Interviewer: A loop phenylalanine, flanked by acidic residues, marks this site on a thioredoxin domain-containing protein from Aquificaceae. The binder is a nanobody.

The target sequence is: MWEGFEELTDKDIYDRAISGDKPAVVIFIKPEDPENERWFSLFSRLQRLYGDKVNFFYMDTSKTTSYQDLGIFVFPTVLYFRDTMELDRHDYFPSEEEVERSIRRLLRL

The starting nanobody is: EVQLVESGGGLVQTGDSLRLSCAASGSTSSIKVMAWFRQAPGKQRELVARVNSGGNTKYADFAKVRFTISRDTAKQTVYLQMSSLRPEDTAVYYCAVAIGGRAYWGQGTQVTVSS

Co-folded model of the target and the binder:
């Protein structure tokens, strides 16, 4: 389902997303959640527009525990990282405008 | 740094109501989400409800009818109004907040519902 998105593990989320060389969008999911399809559809559109400047990842929370320390209480949740800082999050299904606004914050636009 | 203080737990009878409070203090202006969790003996901790910075709420299925989460932004306090309490609601109730990619947890308040 998450074509074009790289899957993160507990071992690599810090180096690849939180402190990565590009800003990151990380979507935390539970597998088989019916919400995943519309979240993927939305973020795939943004990945096509910004994927050369922003890395897009997902994390399967049935296999990982990093979401606990990040204060993610509901799923899906998306977090936006730049230079070790979480600049934004959505723990509800955001509009495309809301996502683009958060991505522009990551890019300092 | 954020400190969380829960209050309002206690021993009550089946059918009673309780209001739990959790006051956040410290660097609270960046709180993104406030939530209540509970943990019964021998069970995993489970979400009861959360309220985000926009005021939107989500509830676990068992809580949707009987429990209400709310937030007083001026006091940076989250509440859980529990109605029609049952013995299966007996648990330690924890307040949690999400700030800057970190979770902070309170120490918990015991709720015991006798038959």
């Amino acid at each position: 389902m998450w074509e074009g998105f790289e899957e993160l593990t507990d071992k690599d989320i810090y180096d690849r997303a939180i402190s990565g060389d590009k800003p990151a969008v990380v979507i935390f999911i539970k597998p088989e959640d019916p919400e995943n399809e519309r979240w993927f559809s939305l973020f795939s559109r943004l990945q096509r527009l910004y994927g050369d400047k922003v890395n897009f990842f997902y994390m399967d929370t049935s296999k990982t525990t990093s979401y606990q320390d990040l204060g993610i209480f509901v799923f899906p949740t998306v977090l936006y990282f730049r230079d070790t800082m979480e600049l934004d999050r959505h723990d509800y299904f955001p509009s495309e405008e809301e996502v683009e606004r958060s991505i522009r914050r990551l890019l300092r636009l | 740094e954020v400190q969380l203080v829960e209050s309002g737990g206690g021993l009550v009878q089946t059918g009673d109501s309780l209001r739990l409070s959790c006051a956040a203090s410290g660097s609270t202006s960046s709180i993104k989400v406030m939530a209540w969790f509970r943990q019964a003996p021998g069970k995993q901790r489970e979400l009861v409800a959360r309220v985000n910075s926009g005021g939107n709420t989500k509830y676990a299925d068992f809580a949707k009818v009987r429990f209400t989460i709310s937030r007083d932004t001026a006091k940076q306090t989250v509440y859980l109004q529990m109605s029609s309490l049952r013995p299966e609601d007996t648990a330690v109730y924890y307040c949690a907040v999400a700030i800057g990619g970190r979770a902070y947890w309170g120490q918990g308040t015991q709720v015991t519902v006798s038959s």

How do they meet?

Designer: Every structure and change in binding here is predicted, not measured. Numbering runs sequentially along each chain, not by an antibody scheme. That phenylalanine, target F73, rests against binder V33, A35, F37, A96 and A98. Target D91 engages binder R50, N52 and K58, while the backbone of the nanobody's CDR3 loop hydrogen-bonds to target D69 and E86. Each candidate is compared with the template, the best design so far.

Interviewer: What does the binder edit A96R do to binding?

Designer: It greatly weakens predicted binding. A96, in CDR3, lies against target F73, and with arginine there the complex has no reliable pose. A long, charged side chain probably cannot fit where a methyl group meets the ring.

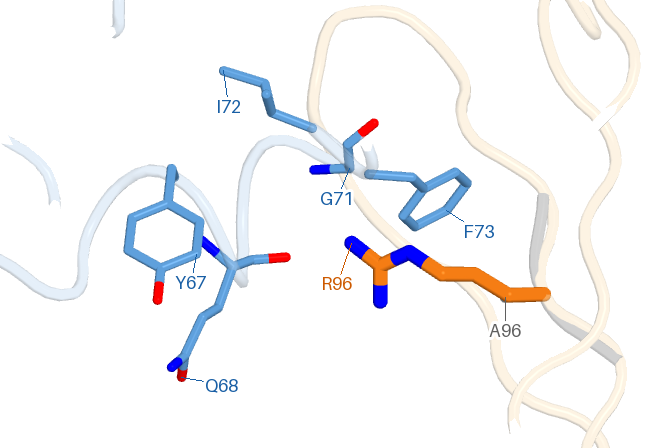
A96R laid onto the template's pose near target Q68, G71 and F73, with the old side chain gray, the new one orange and target residues blue. Only one of the repeated predictions is pictured each time, with dashes for its possible hydrogen bonds; the text follows the consensus of the predictions, so the two can differ.

Interviewer: Is R50E a favourable change?

Designer: No, it is predicted to be highly unfavourable. R50, in CDR2, packs against target D91, forms a salt bridge with it and hydrogen-bonds to its backbone. Glutamate leaves the binding mode uncertain, plausibly because it cannot supply those bonds and brings a like charge toward the aspartate.

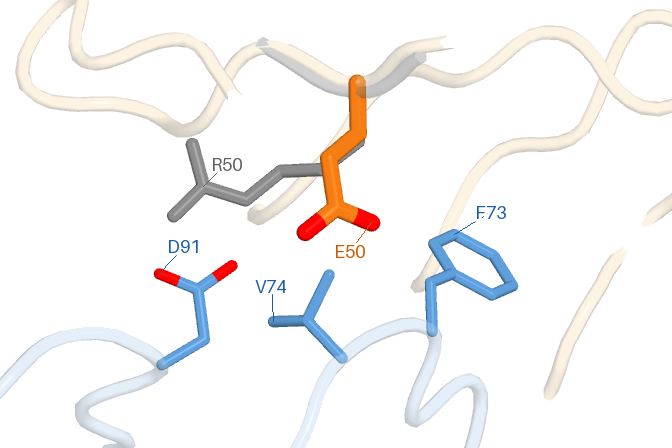
R50E laid onto the template's pose, with target F73, V74 and D91.

Interviewer: Before I put G101D on the order sheet, does it hurt binding?

Designer: Yes, predicted binding suffers badly. The backbone of G101, in CDR3, hydrogen-bonds to target E86, whereas the candidate has no dependable placement. Aspartate may be repelled by this acidic patch, or the loop may need glycine's flexibility.

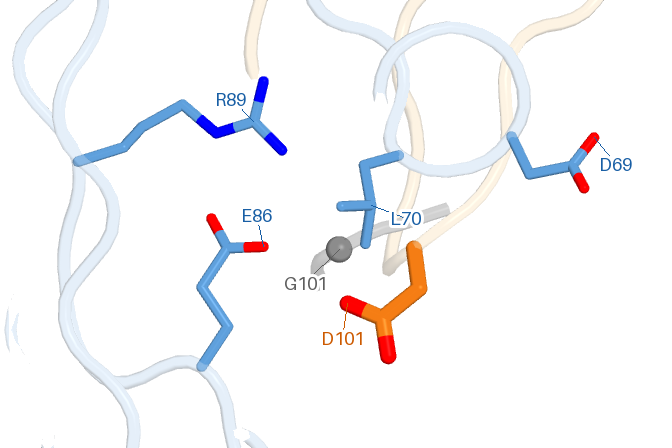
G101D with target D69, L70, E86 and R89.

Interviewer: Is the N52T candidate worse at binding than the template?

Designer: Yes, far worse in the prediction. N52, in CDR2, hydrogen-bonds to target D91, and with threonine no clear pose emerges. Threonine can donate a hydrogen bond too, but it is shorter and branches near the backbone, so it may not reach.

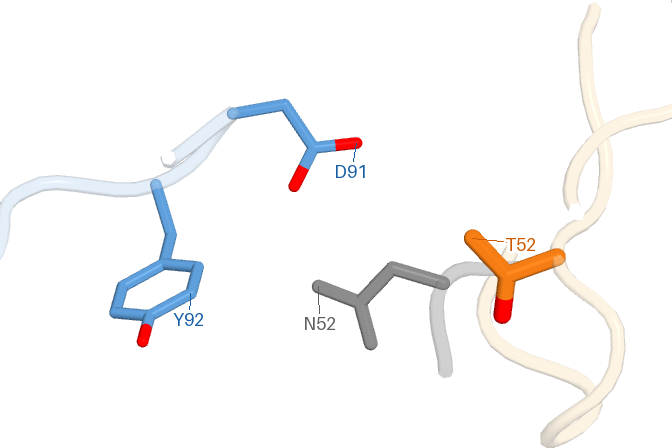
N52T with target D91 and Y92.

Interviewer: Should we consider R50L a downgrade?

Designer: Yes, a large predicted downgrade. Leucine offers target D91 neither arginine's salt bridge nor its hydrogen bond, and the docking becomes uncertain. Since a neutral replacement also fares badly, the loss of arginine's own interactions seems to matter, quite apart from repulsion.

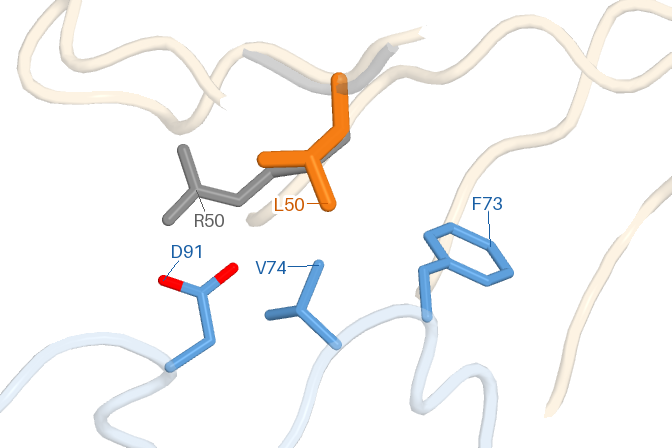
R50L laid onto the template's pose, with target F73, V74 and D91.

Interviewer: What does V33I do to binding?

Designer: It weakens predicted binding. At this CDR1 position, isoleucine touches target F73 just as valine does. Elsewhere, though, binder R50 loses its hydrogen bond to the backbone of target D91, and N52 loses its bond to that residue too. The extra methyl group may nudge the partners out of alignment.

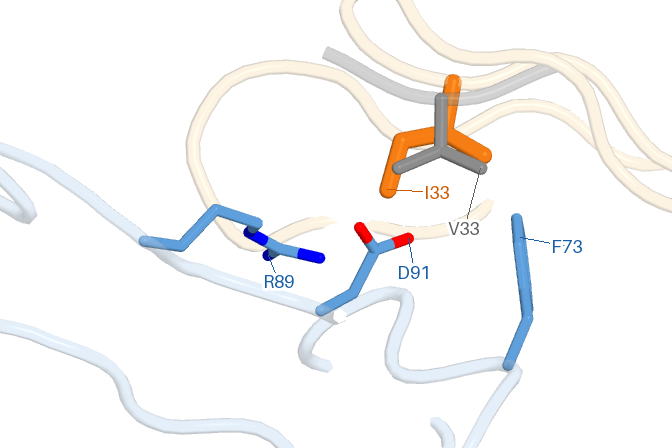
V33I with target F73, R89 and D91.

Interviewer: Would N52V be favourable?

Designer: No, the prediction is strongly unfavourable. Valine's side chain cannot make asparagine's hydrogen bond to target D91, and the nanobody finds no convincing position. Together with threonine, this suggests that a short, branched residue is a poor substitute, polar or not.

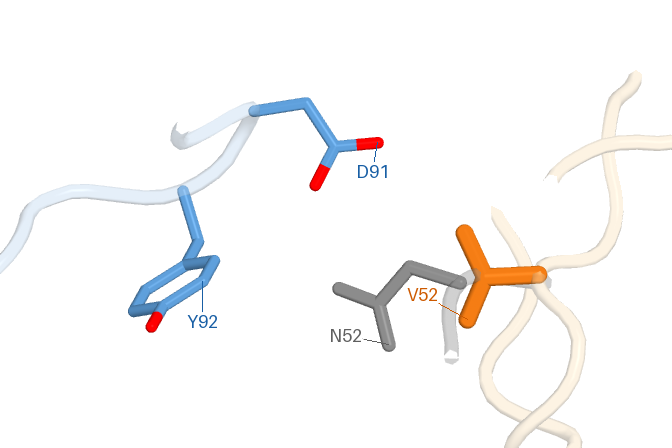
N52V with target D91 and Y92.

Interviewer: Does A103L hurt binding?

Designer: Yes, severely, according to the prediction. A103, in CDR3, makes a backbone-to-backbone hydrogen bond with target D69. Leucine has the same backbone groups, yet yields no trustworthy complex. Its bulk may keep the chains from approaching closely enough.

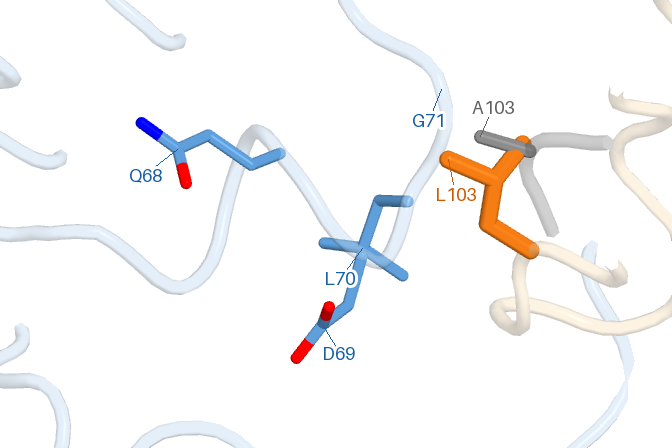
A103L with target Q68, D69, L70 and G71.

Interviewer: Does V33L bind worse than the template?

Designer: Yes, it is predicted to be much worse. Valine sits against target F73, while leucine leaves the pose unresolved. Both leucine and isoleucine add a carbon, so space looks limited. Isoleucine keeps valine's branching next to the backbone, which may be why it costs less.

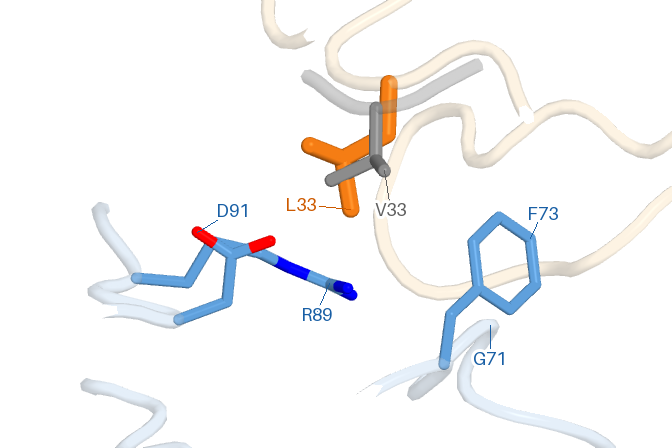
V33L with target G71, F73, R89 and D91.

Interviewer: Does A35V count as a downgrade?

Designer: Yes, a steep one as modelled. A35, in CDR1, also lines the space around target F73, and valine gives no well-defined complex. Hydrophobic groups generally suit an aromatic ring, but these added methyls probably occupy room the ring needs.

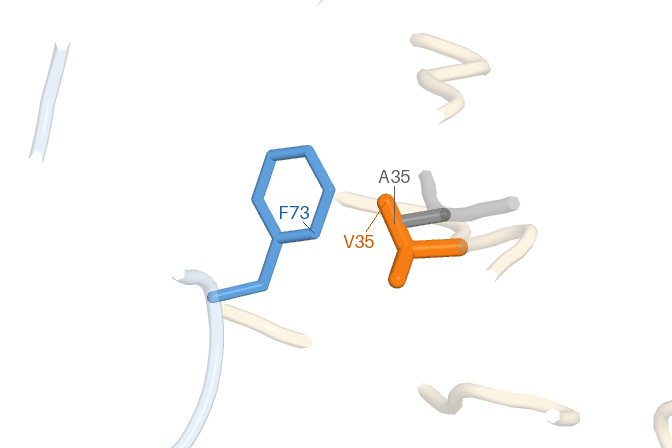
A35V with target F73.

Interviewer: How does K58N affect binding?

Designer: Predicted binding weakens. K58, in CDR2, leans on target V74 and hydrogen-bonds to the backbone of target D91. Asparagine keeps the V74 contact but loses the bond. Lysine's reach, and perhaps its positive charge near the aspartate, appear useful. The starting design is still the template.

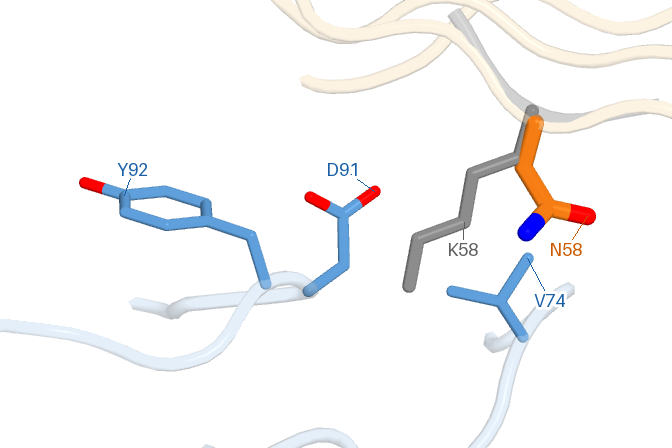
K58N with target V74, D91 and Y92.

Interviewer: Is S29F a favourable change?

Designer: Yes, it is predicted to be favourable, and it enters the template. Neither serine nor phenylalanine at this CDR1 position touches the target consistently. Binder A98 even loses its contact with target F73, and G101 its hydrogen bond to target E86. An effect on loop shape is conceivable, but the contacts do not explain the gain.

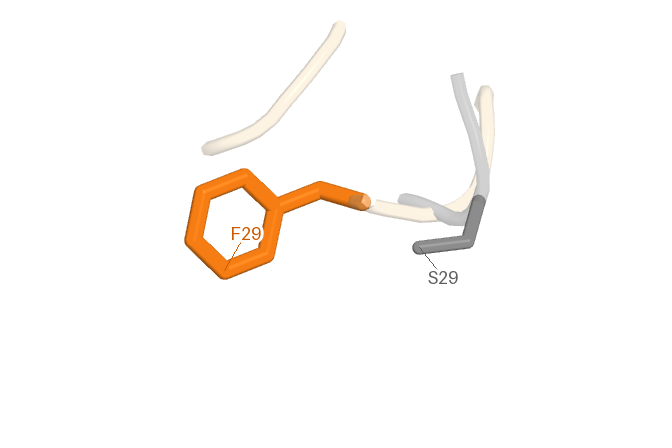
S29F with the old binder laid onto the new pose, and no target residue near enough to draw.

Interviewer: With S29F in place, does A103L hurt binding?

Designer: Yes, predicted binding again suffers heavily. Alanine still makes its backbone bond to target D69 in this template, and leucine again prevents a reliable placement. The apparent crowding is not relieved by the change in CDR1.

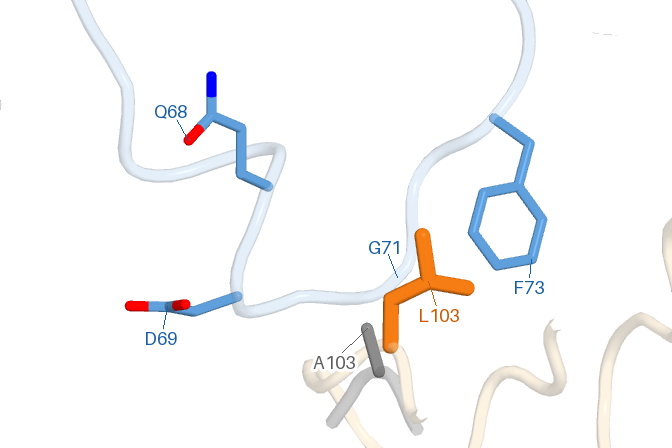
A103L laid onto the pose of the S29F template, with target Q68, D69, G71 and F73.

Interviewer: Is the I99A candidate worse than the template?

Designer: No, it is predicted to bind better, so I99A joins S29F. This CDR3 position has no lasting target contact before or after, but nearby binder A103 now packs against target D69 as well as bonding to it. Trimming the isoleucine may let the loop settle closer.

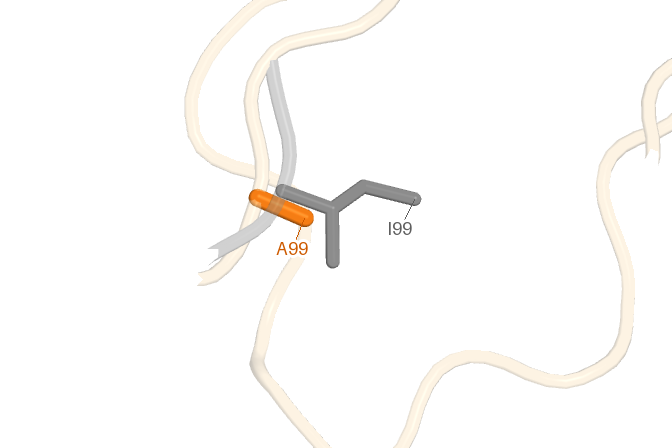
I99A, with no target residue near enough to draw.

Interviewer: On this template, should R50E be considered a downgrade?

Designer: Yes, a major predicted downgrade again. Arginine still holds target D91 through packing, a salt bridge and a hydrogen bond, and glutamate leaves no credible pose. S29F and I99A do not seem to compensate for losing that pairing.

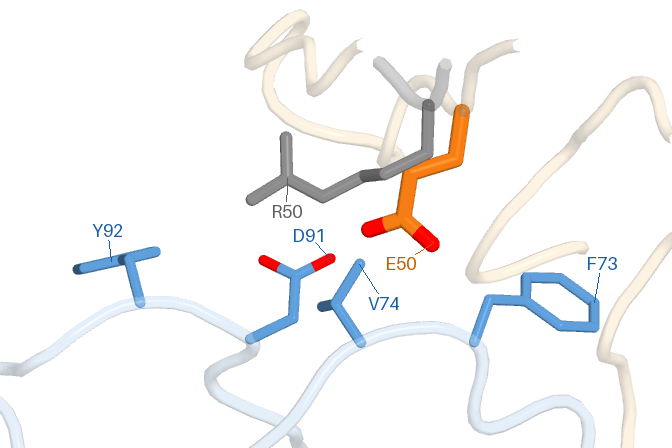
R50E on the template carrying S29F+I99A, with target F73, V74, D91 and Y92.

Interviewer: What does A103Q do to binding?

Designer: It sharply weakens predicted binding. Alanine fits against target D69 and bonds to its backbone, while glutamine makes the arrangement uncertain. A polar side chain fares as poorly as leucine, which points to size as the likely problem.

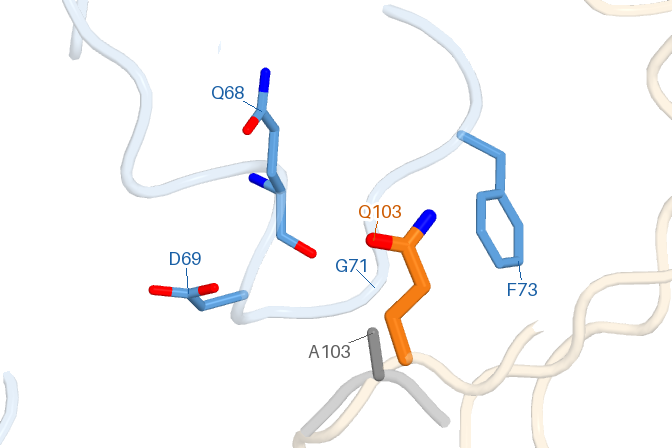
A103Q with target Q68, D69, G71 and F73.

Interviewer: Could R50H be favourable?

Designer: No, it is computed to be very unfavourable. Arginine's bonds to target D91 give way to an ill-defined complex. Histidine can hydrogen-bond, but it is shorter and mostly uncharged at neutral pH. Like glutamate and leucine, it lacks the combination of reach and positive charge that this position seems to need.

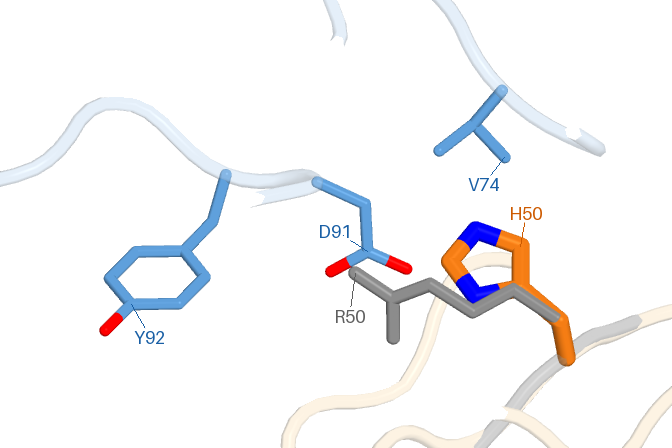
R50H laid onto the template's pose, with target V74, D91 and Y92.

Interviewer: Before I order N56Q, does it hurt binding?

Designer: No, it helps in the prediction, and it is carried forward. N56, in CDR2, has no persistent contact with the target, whereas glutamine lies against target Y92. The extra methylene probably lets it reach the tyrosine while staying polar at the edge of the interface.

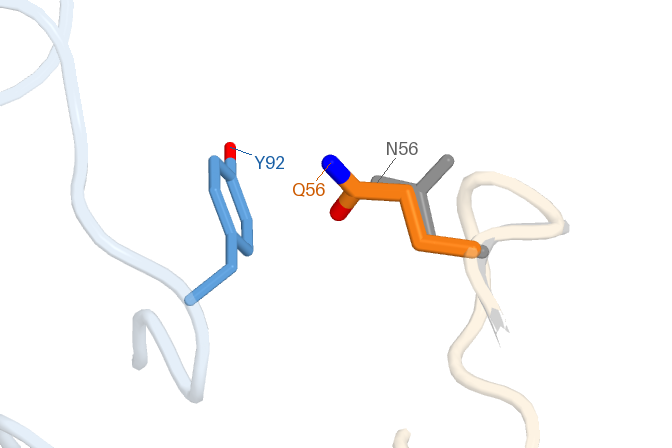
N56Q with target Y92.

Interviewer: Which design comes out best overall?

Designer: The one carrying S29F+N56Q+I99A. It has a confidently modelled interface and is predicted to bind far better than the starting nanobody.

Its sequence is: EVQLVESGGGLVQTGDSLRLSCAASGSTFSIKVMAWFRQAPGKQRELVARVNSGGQTKYADFAKVRFTISRDTAKQTVYLQMSSLRPEDTAVYYCAVAAGGRAYWGQGTQVTVSS

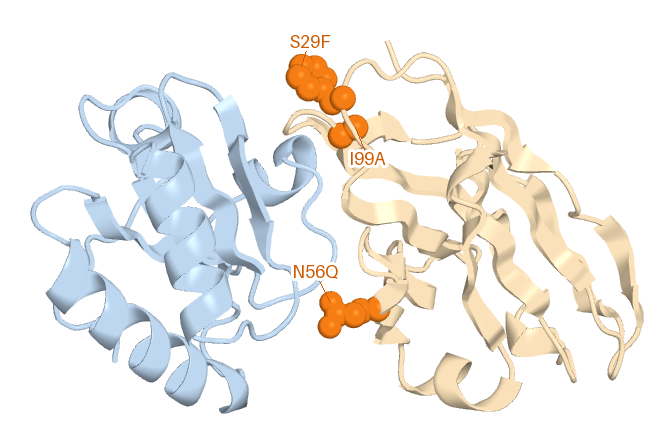
The final complex, with the target pale blue, the binder pale orange and side chains that differ from the start as orange spheres.

Interviewer: What does this target want from a binder?

Designer: The predictions favour a close-fitting hydrophobic cradle for target F73, made of binder V33, A35, F37, A96 and A98. Valine suits position 33, and alanine suits 35 and 96. F37 and A98 are never varied, so their tolerance is unknown.

Target D91 is best served by a long, positively charged arginine at binder position 50 and asparagine's amide at 52. Lysine is preferred to asparagine at 58, although in the final model it keeps only its contact with target V74. Binder A103 should stay small where its backbone meets target D69, and glycine is preferred to aspartate at 101, even though its bond to target E86 proves dispensable.

The predicted gains all come from positions that start without steady target contact: glutamine at 56 reaches target Y92, alanine at 99 seems to help indirectly, and phenylalanine at 29 helps for unclear reasons. Binder K32 also touches target R89 in the final model, without being edited. What the predictions argue against is extra bulk around target F73 or D69, negative charge facing the acidic residues, and replacing the side chains that bond to target D91.